# Editing a nanobody against a Streptomyces ricin-domain protein

The target, a RICIN domain-containing protein from Streptomyces: MRTSMVAVLLGLSLAGAVATPATGASAPIVPTNLTKLLNVNSDKCADVEAWSLENGAAVHQWSCRHDNAKNQQWTFARSKSDPRYWNVVNFNSTKCLDIEGPSYADGAKVHQWECYGGASQDWSVENVGGGTDEFKLVNRYSGKCMDVEGASKDDGARIHQWTCRDVNNGNQRWKFYTD

The starting binder, a nanobody: EVQLVESGGGLVQAGDSLRLSCTASGRTSSIKFAAWFRQAPGKEREFVSVIMKITGVADYADSVRGRFSISADSAKNTVYLQMNSLKPEDTAVYYCAVVTVLRGESPGDPERYDHWGQGTQVTVSS

Co-folded model of the target and the binder:
């Protein structure tokens, strides 16, 4: 019963025996300031269509703007219902990233809606592996990923939810991006 | 339906700090943004800082970034502007403003704000 046990236990769980790295530090640090959400496939930003302030307005991808366009600026707040998750709030509209319906279906629209504390407005920021700054946004309600339809690289391409995939094109992978 | 009262203005010397307060009353639960604007004589009213109520995330004009800090105390319905390293060019009337009904296109645009305080004078001498 000696103090040397503590240092050895922390240091010696080297070779794949300890699952600690897989549990503790898998996702990028979520910023405490404004951020854009950059799609890895397209290099475009999640954007509330037409600068809309309305419930149900589509979130699509659009060329990232560098003129402080606030409809592409998002804030992350811990979900009050479950602090393992985030509410993703548009700075222009004050509305939450949400799944229309809500729905369990692939292809359900990603839109904005007044924040009301439902599971469809709770998102996890999940590591994609490889020690990168890339992540998936996974909806708590559906378990599905924020996804650019058809892996499009076009402005105005629809963003929806889709079964999370381990694909190399990056249309379900996002980065935090600030100027 | 929302009334705003600024306080904390005054005369200070360059390099000093000053803290402004803005206390809201009325239907304060409807507030979505609180902001500070300022207006120097002969100039247009300019954006200083904004805080989003739901997330507590702030943004700043470039001229004050790193020197000024906006914060909120929801229990007191009060928004603060901590102003550090003050310069003569910070001399202005400072206005508190809030958004309760979303309108307009830009959070830095004074047209978006539907309730305003009467203003408090800040004078920075060299």
């Amino acid at each position: 019963m000696r103090t040397s046990m503590v240092a050895v236990l922390l240091g010696l769980s080297l070779a794949g025996a300890v699952a600690t790295p897989a549990t503790g530090a898998s996702a990028p640090i979520v910023p405490t300031n404004l951020t854009k959400l950059l799609n890895v496939n397209s290099d475009k930003c999640a954007d509330v269509e037409a600068w809309s302030l309305e419930n149900g307005a589509a979130v699509h991808q659009w060329s990232c703007r560098h003129d402080n366009a606030k409809n592409q600026q998002w804030t992350f707040a811990r979900s009050k219902s479950d602090p393992r998750y985030w509410n993703v709030v548009n700075f222009n509209s004050t509305k939450c990233l949400d799944i229309e319906g809500p729905s369990y279906a692939d292809g359900a629209k990603v839109h904005q809606w007044e924040c009301y504390g439902g599971a469809s407005q709770d998102w996890s920021v999940e590591n994609v592996g490889g020690g990168t700054d890339e992540f998936k946004l996974v909806n708590r309600y559906s378990g599905k990923c924020m996804d650019v339809e058809g892996a499009s690289k076009d402005d105005g391409a629809r963003i929806h939810q889709w079964t999370c995939r381990d694909v190399n094109n990056g249309n379900q992978r996002w980065k935090f991006y600030t100027d | 339906e929302v009334q705003l009262v600024e306080s904390g203005g005054g005369l200070v010397q360059a390099g000093d700090s000053l803290r402004l307060s803005c206390t809201a009353s009325g239907r304060t639960s409807s507030i979505k943004f609180a902001a500070w604007f300022r207006q120097a004589p002969g100039k247009e009213r300019e954006f200083v800082s904004v805080i989003m109520k739901i997330t507590g995330v702030a943004d700043y004009a470039d001229s004050v970034r790193g020197r000024f800090s906006i914060s909120a105390d929801s229990a007191k319905n009060t928004v603060y502007l901590q102003m550090n390293s003050l310069k003569p060019e910070d001399t202005a009337v400072y206005y508190c403003a809030v958004v309760t009904v979303l309108r307009g296109e830009s959070p830095g645009d004074p047209e978006r704000y539907d309730h305003w305080g009467q203003g408090t004078q800040v004078t920075v001498s060299s």

The site combines the target's strand residues Thr75, Val89 and Thr94 with loop residues including Leu34, Leu53, Lys70, Phe91 and Asn92. The binder's Phe33, Val50 and Met52 gather around target Phe91, while its Asp59 forms a salt bridge with target Lys70.

All structures and outcomes here are computed, and none has been measured. Numbering runs sequentially along each chain, following no antibody scheme. Each mutant is built from and compared with the incumbent, the best design so far.

## 1. Lys32Thr/Leu102Ile

How does Lys32Thr/Leu102Ile bind compared with the starting design?

It is predicted to bind more weakly. Binder position 32, in CDR1, only grazes target Thr94 with either residue. In CDR3, Leu102 rests against the target's Leu53, Ser93 and Thr94, and isoleucine loses Ser93. Its earlier branching may fit less well, though either edit could be responsible.

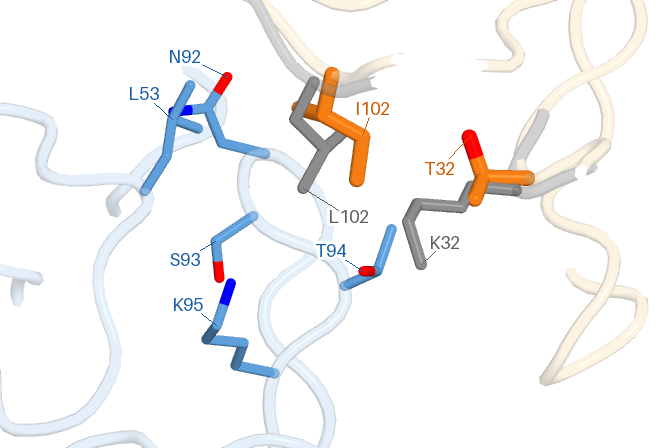
Leu102Ile and Lys32Thr near target Leu53, Ser93 and Thr94, with old side chains gray, new ones orange and target residues blue. In every panel, a dashed line is a polar contact in that particular model; only those that persist from model to model count as bonds in the text.

## 2. Ile54Leu/Glu105Asn

Does Ile54Leu/Glu105Asn reduce affinity for the target?

No, it raises the predicted affinity. In CDR2, Leu54 keeps isoleucine's contact with target Cys115 and adds Val89, plausibly improving hydrophobic packing. Asn105 removes a CDR3 charge and still brushes target Asn92, but no longer Trp51. Both edits enter the incumbent.

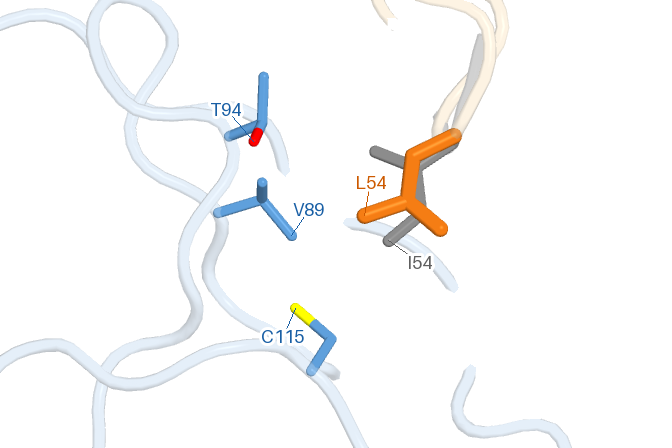
Ile54Leu beside target Val89, Thr94 and Cys115.

## 3. Thr55Asn/Asp59Trp/Gly104Val

Would you expect Thr55Asn/Asp59Trp/Gly104Val to help the binder engage?

No, it should hinder engagement greatly. The mutant cannot be placed reliably, so its contacts are unknown. In the incumbent, Thr55 meets target Thr75 and Val89, Gly104 skims Leu53, and Asp59 touches Leu34 and Phe91 while pairing with Lys70. Bulky, neutral tryptophan cannot make that salt bridge, which is one possible cause.

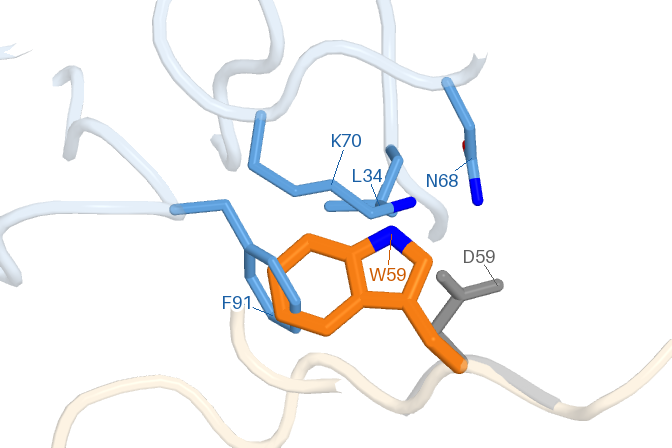
Asp59Trp laid onto the earlier design's pose, near target Leu34, Lys70 and Phe91.

## 4. Val50Leu/Arg112His

Would Val50Leu/Arg112His make a stronger or weaker binder?

Weaker, by prediction. CDR3's Arg112 hydrogen-bonds to target Asn92, including its backbone, whereas the shorter histidine makes no lasting contact and probably cannot reach. Leu50 retains valine's contact with target Phe91, but the binder's Asp59 loses Leu34 and Phe91.

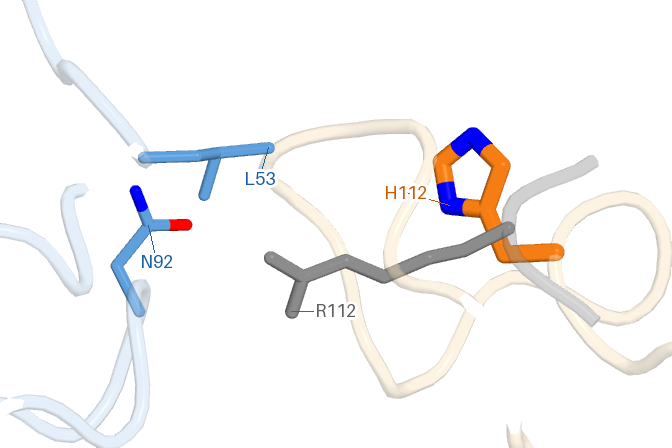
Arg112His near target Leu53 and Asn92.

## 5. Leu102Tyr/Pro107Ala

Is Leu102Tyr/Pro107Ala an improvement over the incumbent?

No, it is a large predicted step backward, with no dependable binding geometry. The incumbent's Leu102 lies against target Ser93 and Thr94, and its Pro107 against Lys70 and Phe91. Tyrosine may be too large, or alanine may cost CDR3 both contact and proline's rigidity.

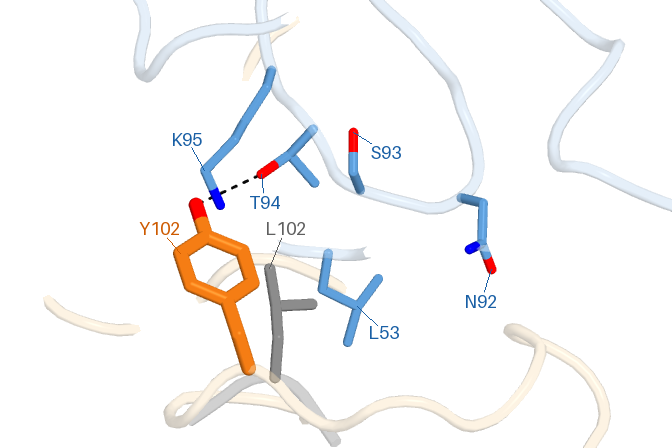
Leu102Tyr near target Leu53, Ser93 and Thr94.

## 6. Val50Ile/Thr55Asn/Ser106Ile

True or false: Val50Ile/Thr55Asn/Ser106Ile costs the binder some binding?

True, binding is expected to fall. Asn55 hydrogen-bonds to target Thr75 but gives up threonine's packing against Thr75 and Val89. Ile50 still meets target Phe91, and Ile106 grazes Asn92 without serine's faint touch on Lys70.

Elsewhere, binder Leu54 loses Cys115, Asp59 loses Phe91, and Leu102 trades Thr94 for Leu53. The new hydrogen bond apparently cannot offset these losses.

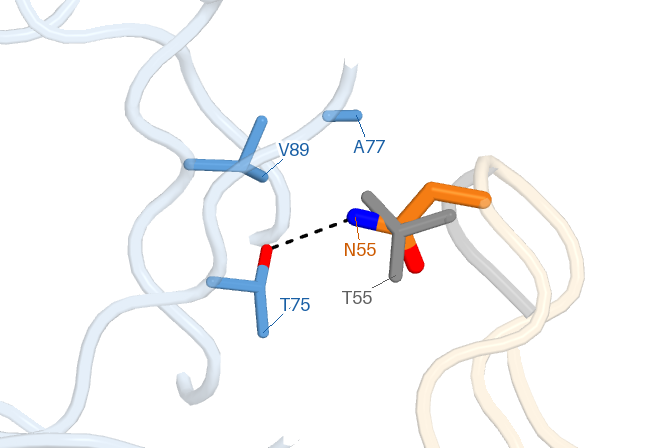
Thr55Asn beside target Thr75, Ala77 and Val89.

## 7. Leu102Phe/Arg103His

How does Leu102Phe/Arg103His compare with the incumbent?

Its modelled binding is weaker. Phe102 keeps target Ser93 and Thr94 and adds Leu53, while His103 loses arginine's slight touch on Leu53. These contacts do not explain the decline.

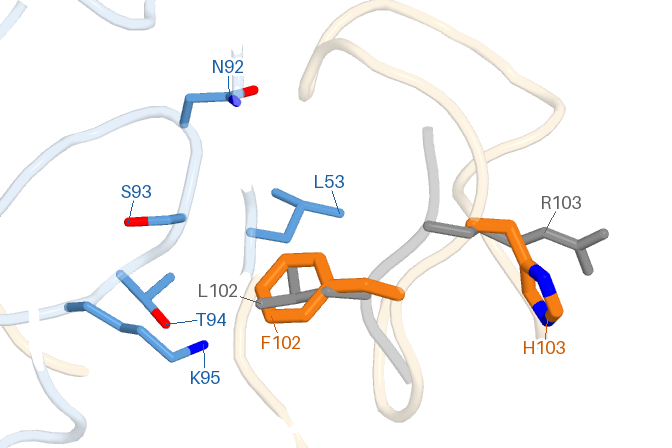
Leu102Phe and Arg103His near target Leu53, Ser93 and Thr94.

## 8. Leu102His/Gly108Leu

Does Leu102His/Gly108Leu lower affinity?

No, computed affinity rises. His102 keeps leucine's contacts, adds target Leu53, and hydrogen-bonds to Thr94 and the Ser93 backbone. In CDR3, Gly108 has no stable contact, but leucine reaches target Lys70, whose long hydrocarbon stem can suit a nonpolar neighbor.

The binder's Pro107 also gains Asn92, while Asp59 loses Phe91. Either edit could drive the gain, and both are carried forward.

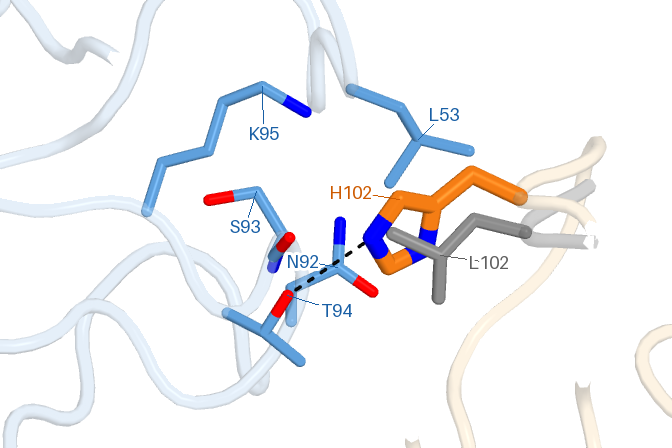
Leu102His beside target Leu53, Ser93 and Thr94.

## 9. Thr55Asp/Arg112Trp

Should Thr55Asp/Arg112Trp help the binder engage?

No, it is expected to hinder engagement severely, and the mutant's placement is uncertain. Aspartate puts a charge where Thr55 meets target Thr75 and nonpolar Val89. Tryptophan replaces an arginine that touches target Leu53 and hydrogen-bonds to Asn92, bonds a rigid ring is unlikely to reproduce.

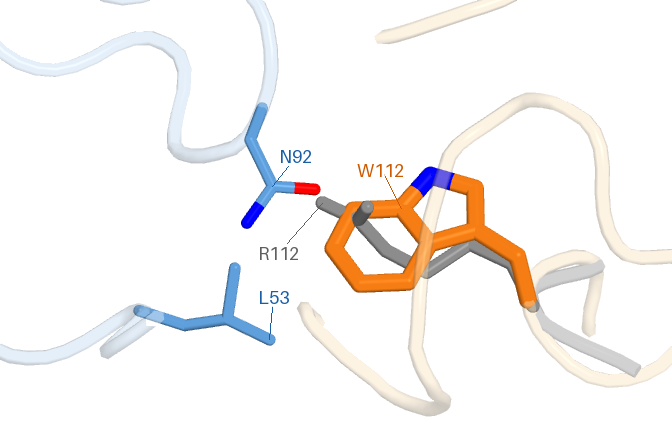
Arg112Trp laid onto the earlier design's pose, near target Leu53 and Asn92.

## 10. His102Asn/Leu108Phe

Is the binder stronger or weaker with His102Asn/Leu108Phe?

It is predicted to be weaker. Asn102 preserves the hydrogen bond to the target's Ser93 backbone, but loses the one to Thr94 and all of histidine's packing. Phe108 keeps target Lys70 and adds Asn68. Asparagine may be too small and polar to cover this patch.

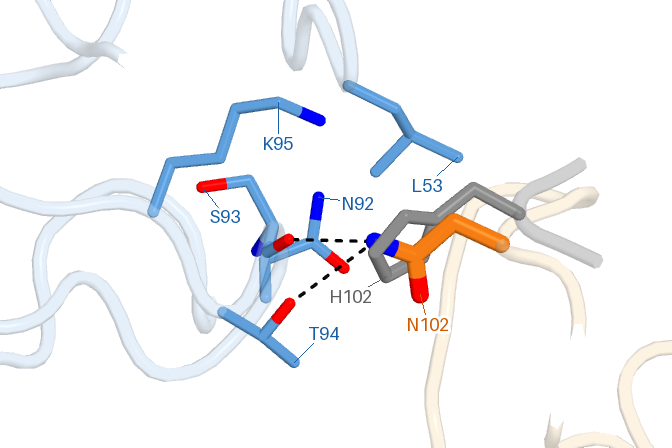
His102Asn near target Leu53, Ser93 and Thr94.

## 11. Leu54Met/Val57Ile

Does Leu54Met/Val57Ile improve on the incumbent?

No, it is a computed step backward. Met54 adds target Thr94 to Val89 and Cys115, and Ile57 adds Thr32 to Asn33, Leu34 and Thr75. Both CDR2 residues touch more of the target, so the contacts leave the loss unexplained.

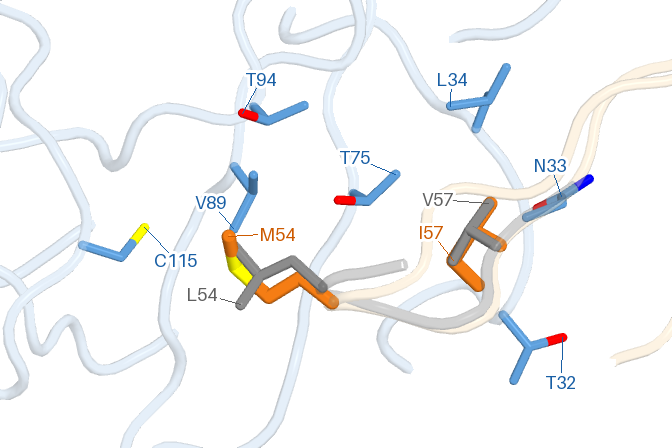
Val57Ile and Leu54Met near target Thr32, Leu34, Thr75, Val89 and Cys115.

## 12. Phe33Trp/Val50Ile

True or false: Phe33Trp/Val50Ile sacrifices binding?

True, and the predicted loss is large. The partners are unchanged: CDR1 position 33 meets target Phe91 and Thr94, and CDR2 position 50 meets Phe91. Both side chains grow, so crowding around Phe91 is plausible, although the contacts alone do not show it.

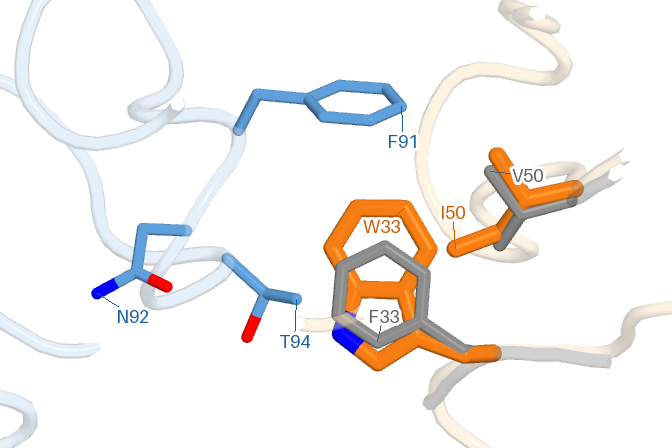
Phe33Trp and Val50Ile around target Phe91 and Thr94.

## 13. Arg103Val/Ser106Asp

How does Arg103Val/Ser106Asp bind relative to the incumbent?

More weakly, according to the prediction. Binder position 103 still skims target Leu53 and position 106 still rests on Trp51, while His102 loses its packing against Ser93. A negative charge may sit poorly against the indole ring, but neither edit is tested alone.

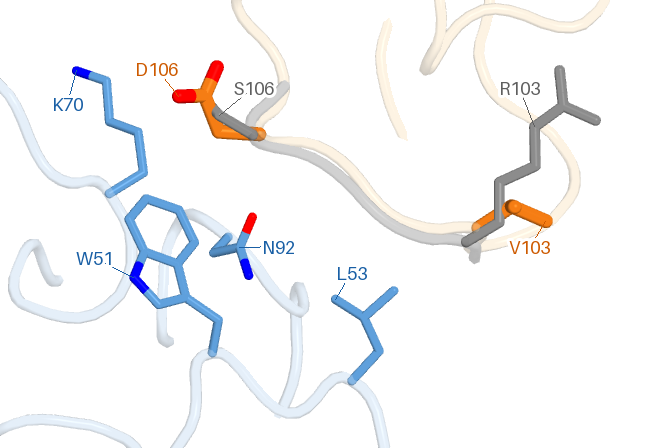
Ser106Asp and Arg103Val near target Trp51 and Leu53.

## 14. Ser106Phe/Leu108Trp

Does Ser106Phe/Leu108Trp reduce affinity?

Yes, predicted affinity drops sharply. Phe106 keeps serine's contact with target Trp51, and Trp108 adds Asn68 to Lys70. Binder Thr55 also gains a hydrogen bond to Thr75, and Asp59 regains Phe91. These gains do not explain the result, though two large rings might strain CDR3.

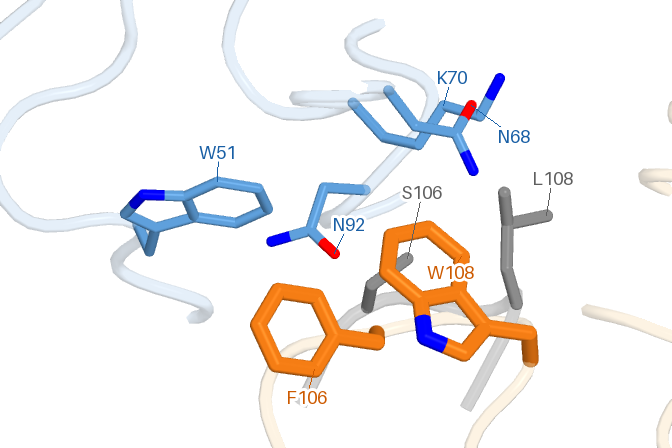
Ser106Phe and Leu108Trp near target Trp51, Asn68 and Lys70.

## 15. Ser30Gly/His102Leu/Asp109Gly

Would you expect Ser30Gly/His102Leu/Asp109Gly to help engagement?

Yes, it should help. Leu102 gives up histidine's hydrogen bonds but still covers target Leu53, Ser93 and Thr94, suggesting those bonds are dispensable. Binder positions 30 and 109 make no lasting target contact before or after, so the glycines may act through loop shape or the removal of Asp109's charge.

Binder Asn105 gains Trp51 and Asp59 regains Phe91, while Pro107 loses Asn92. No edit can be credited alone, and all three are kept.

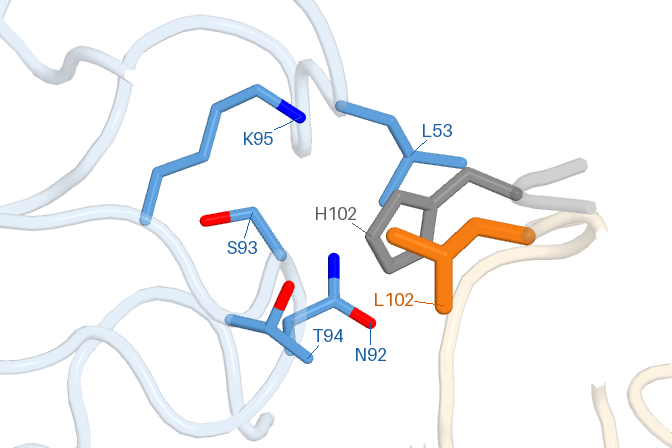
His102Leu beside target Leu53, Ser93 and Thr94.

## The best design and what this target wants

Mutant 15 is the best overall, with a confidently modelled interface and far better predicted binding than the start. It carries Ser30Gly/Ile54Leu/Glu105Asn/Gly108Leu/Asp109Gly.

Its sequence: EVQLVESGGGLVQAGDSLRLSCTASGRTSGIKFAAWFRQAPGKEREFVSVIMKLTGVADYADSVRGRFSISADSAKNTVYLQMNSLKPEDTAVYYCAVVTVLRGNSPLGPERYDHWGQGTQVTVSS

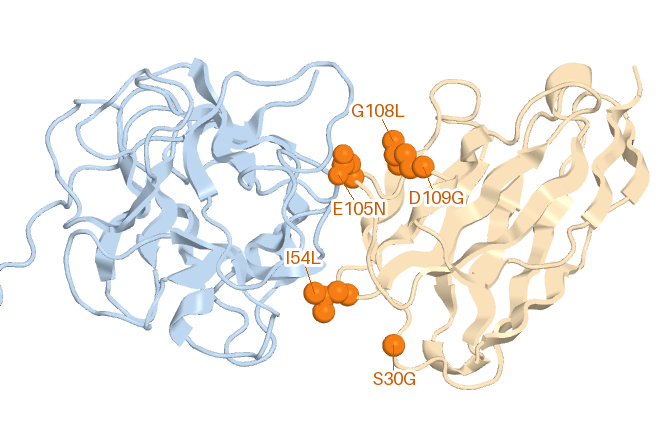
The final complex, with the target pale blue, the binder pale orange and side chains that differ from the start as orange spheres.

The predictions favor a hydrophobic center of binder Phe33, Val50, Met52 and Pro107 around target Phe91. Beside it, they favor Leu54 against target Val89 and Cys115, Thr55 against Thr75 and Val89, and Val57 against Leu34. In CDR3, they favor a medium-sized residue at 102 covering target Leu53, Ser93 and Thr94, a small serine at 106, and leucine at 108 against Lys70.

Polar anchors complete the modelled interface: binder Asp59 pairs with target Lys70, Arg112 hydrogen-bonds to Asn92, and Lys32 forms a salt bridge with Glu114 in the final design.

The predictions argue against replacing those anchors, or introducing phenylalanine, tyrosine or tryptophan at the positions tried, even where contacts multiply. Because every mutant combines edits, these preferences are inferences from combinations.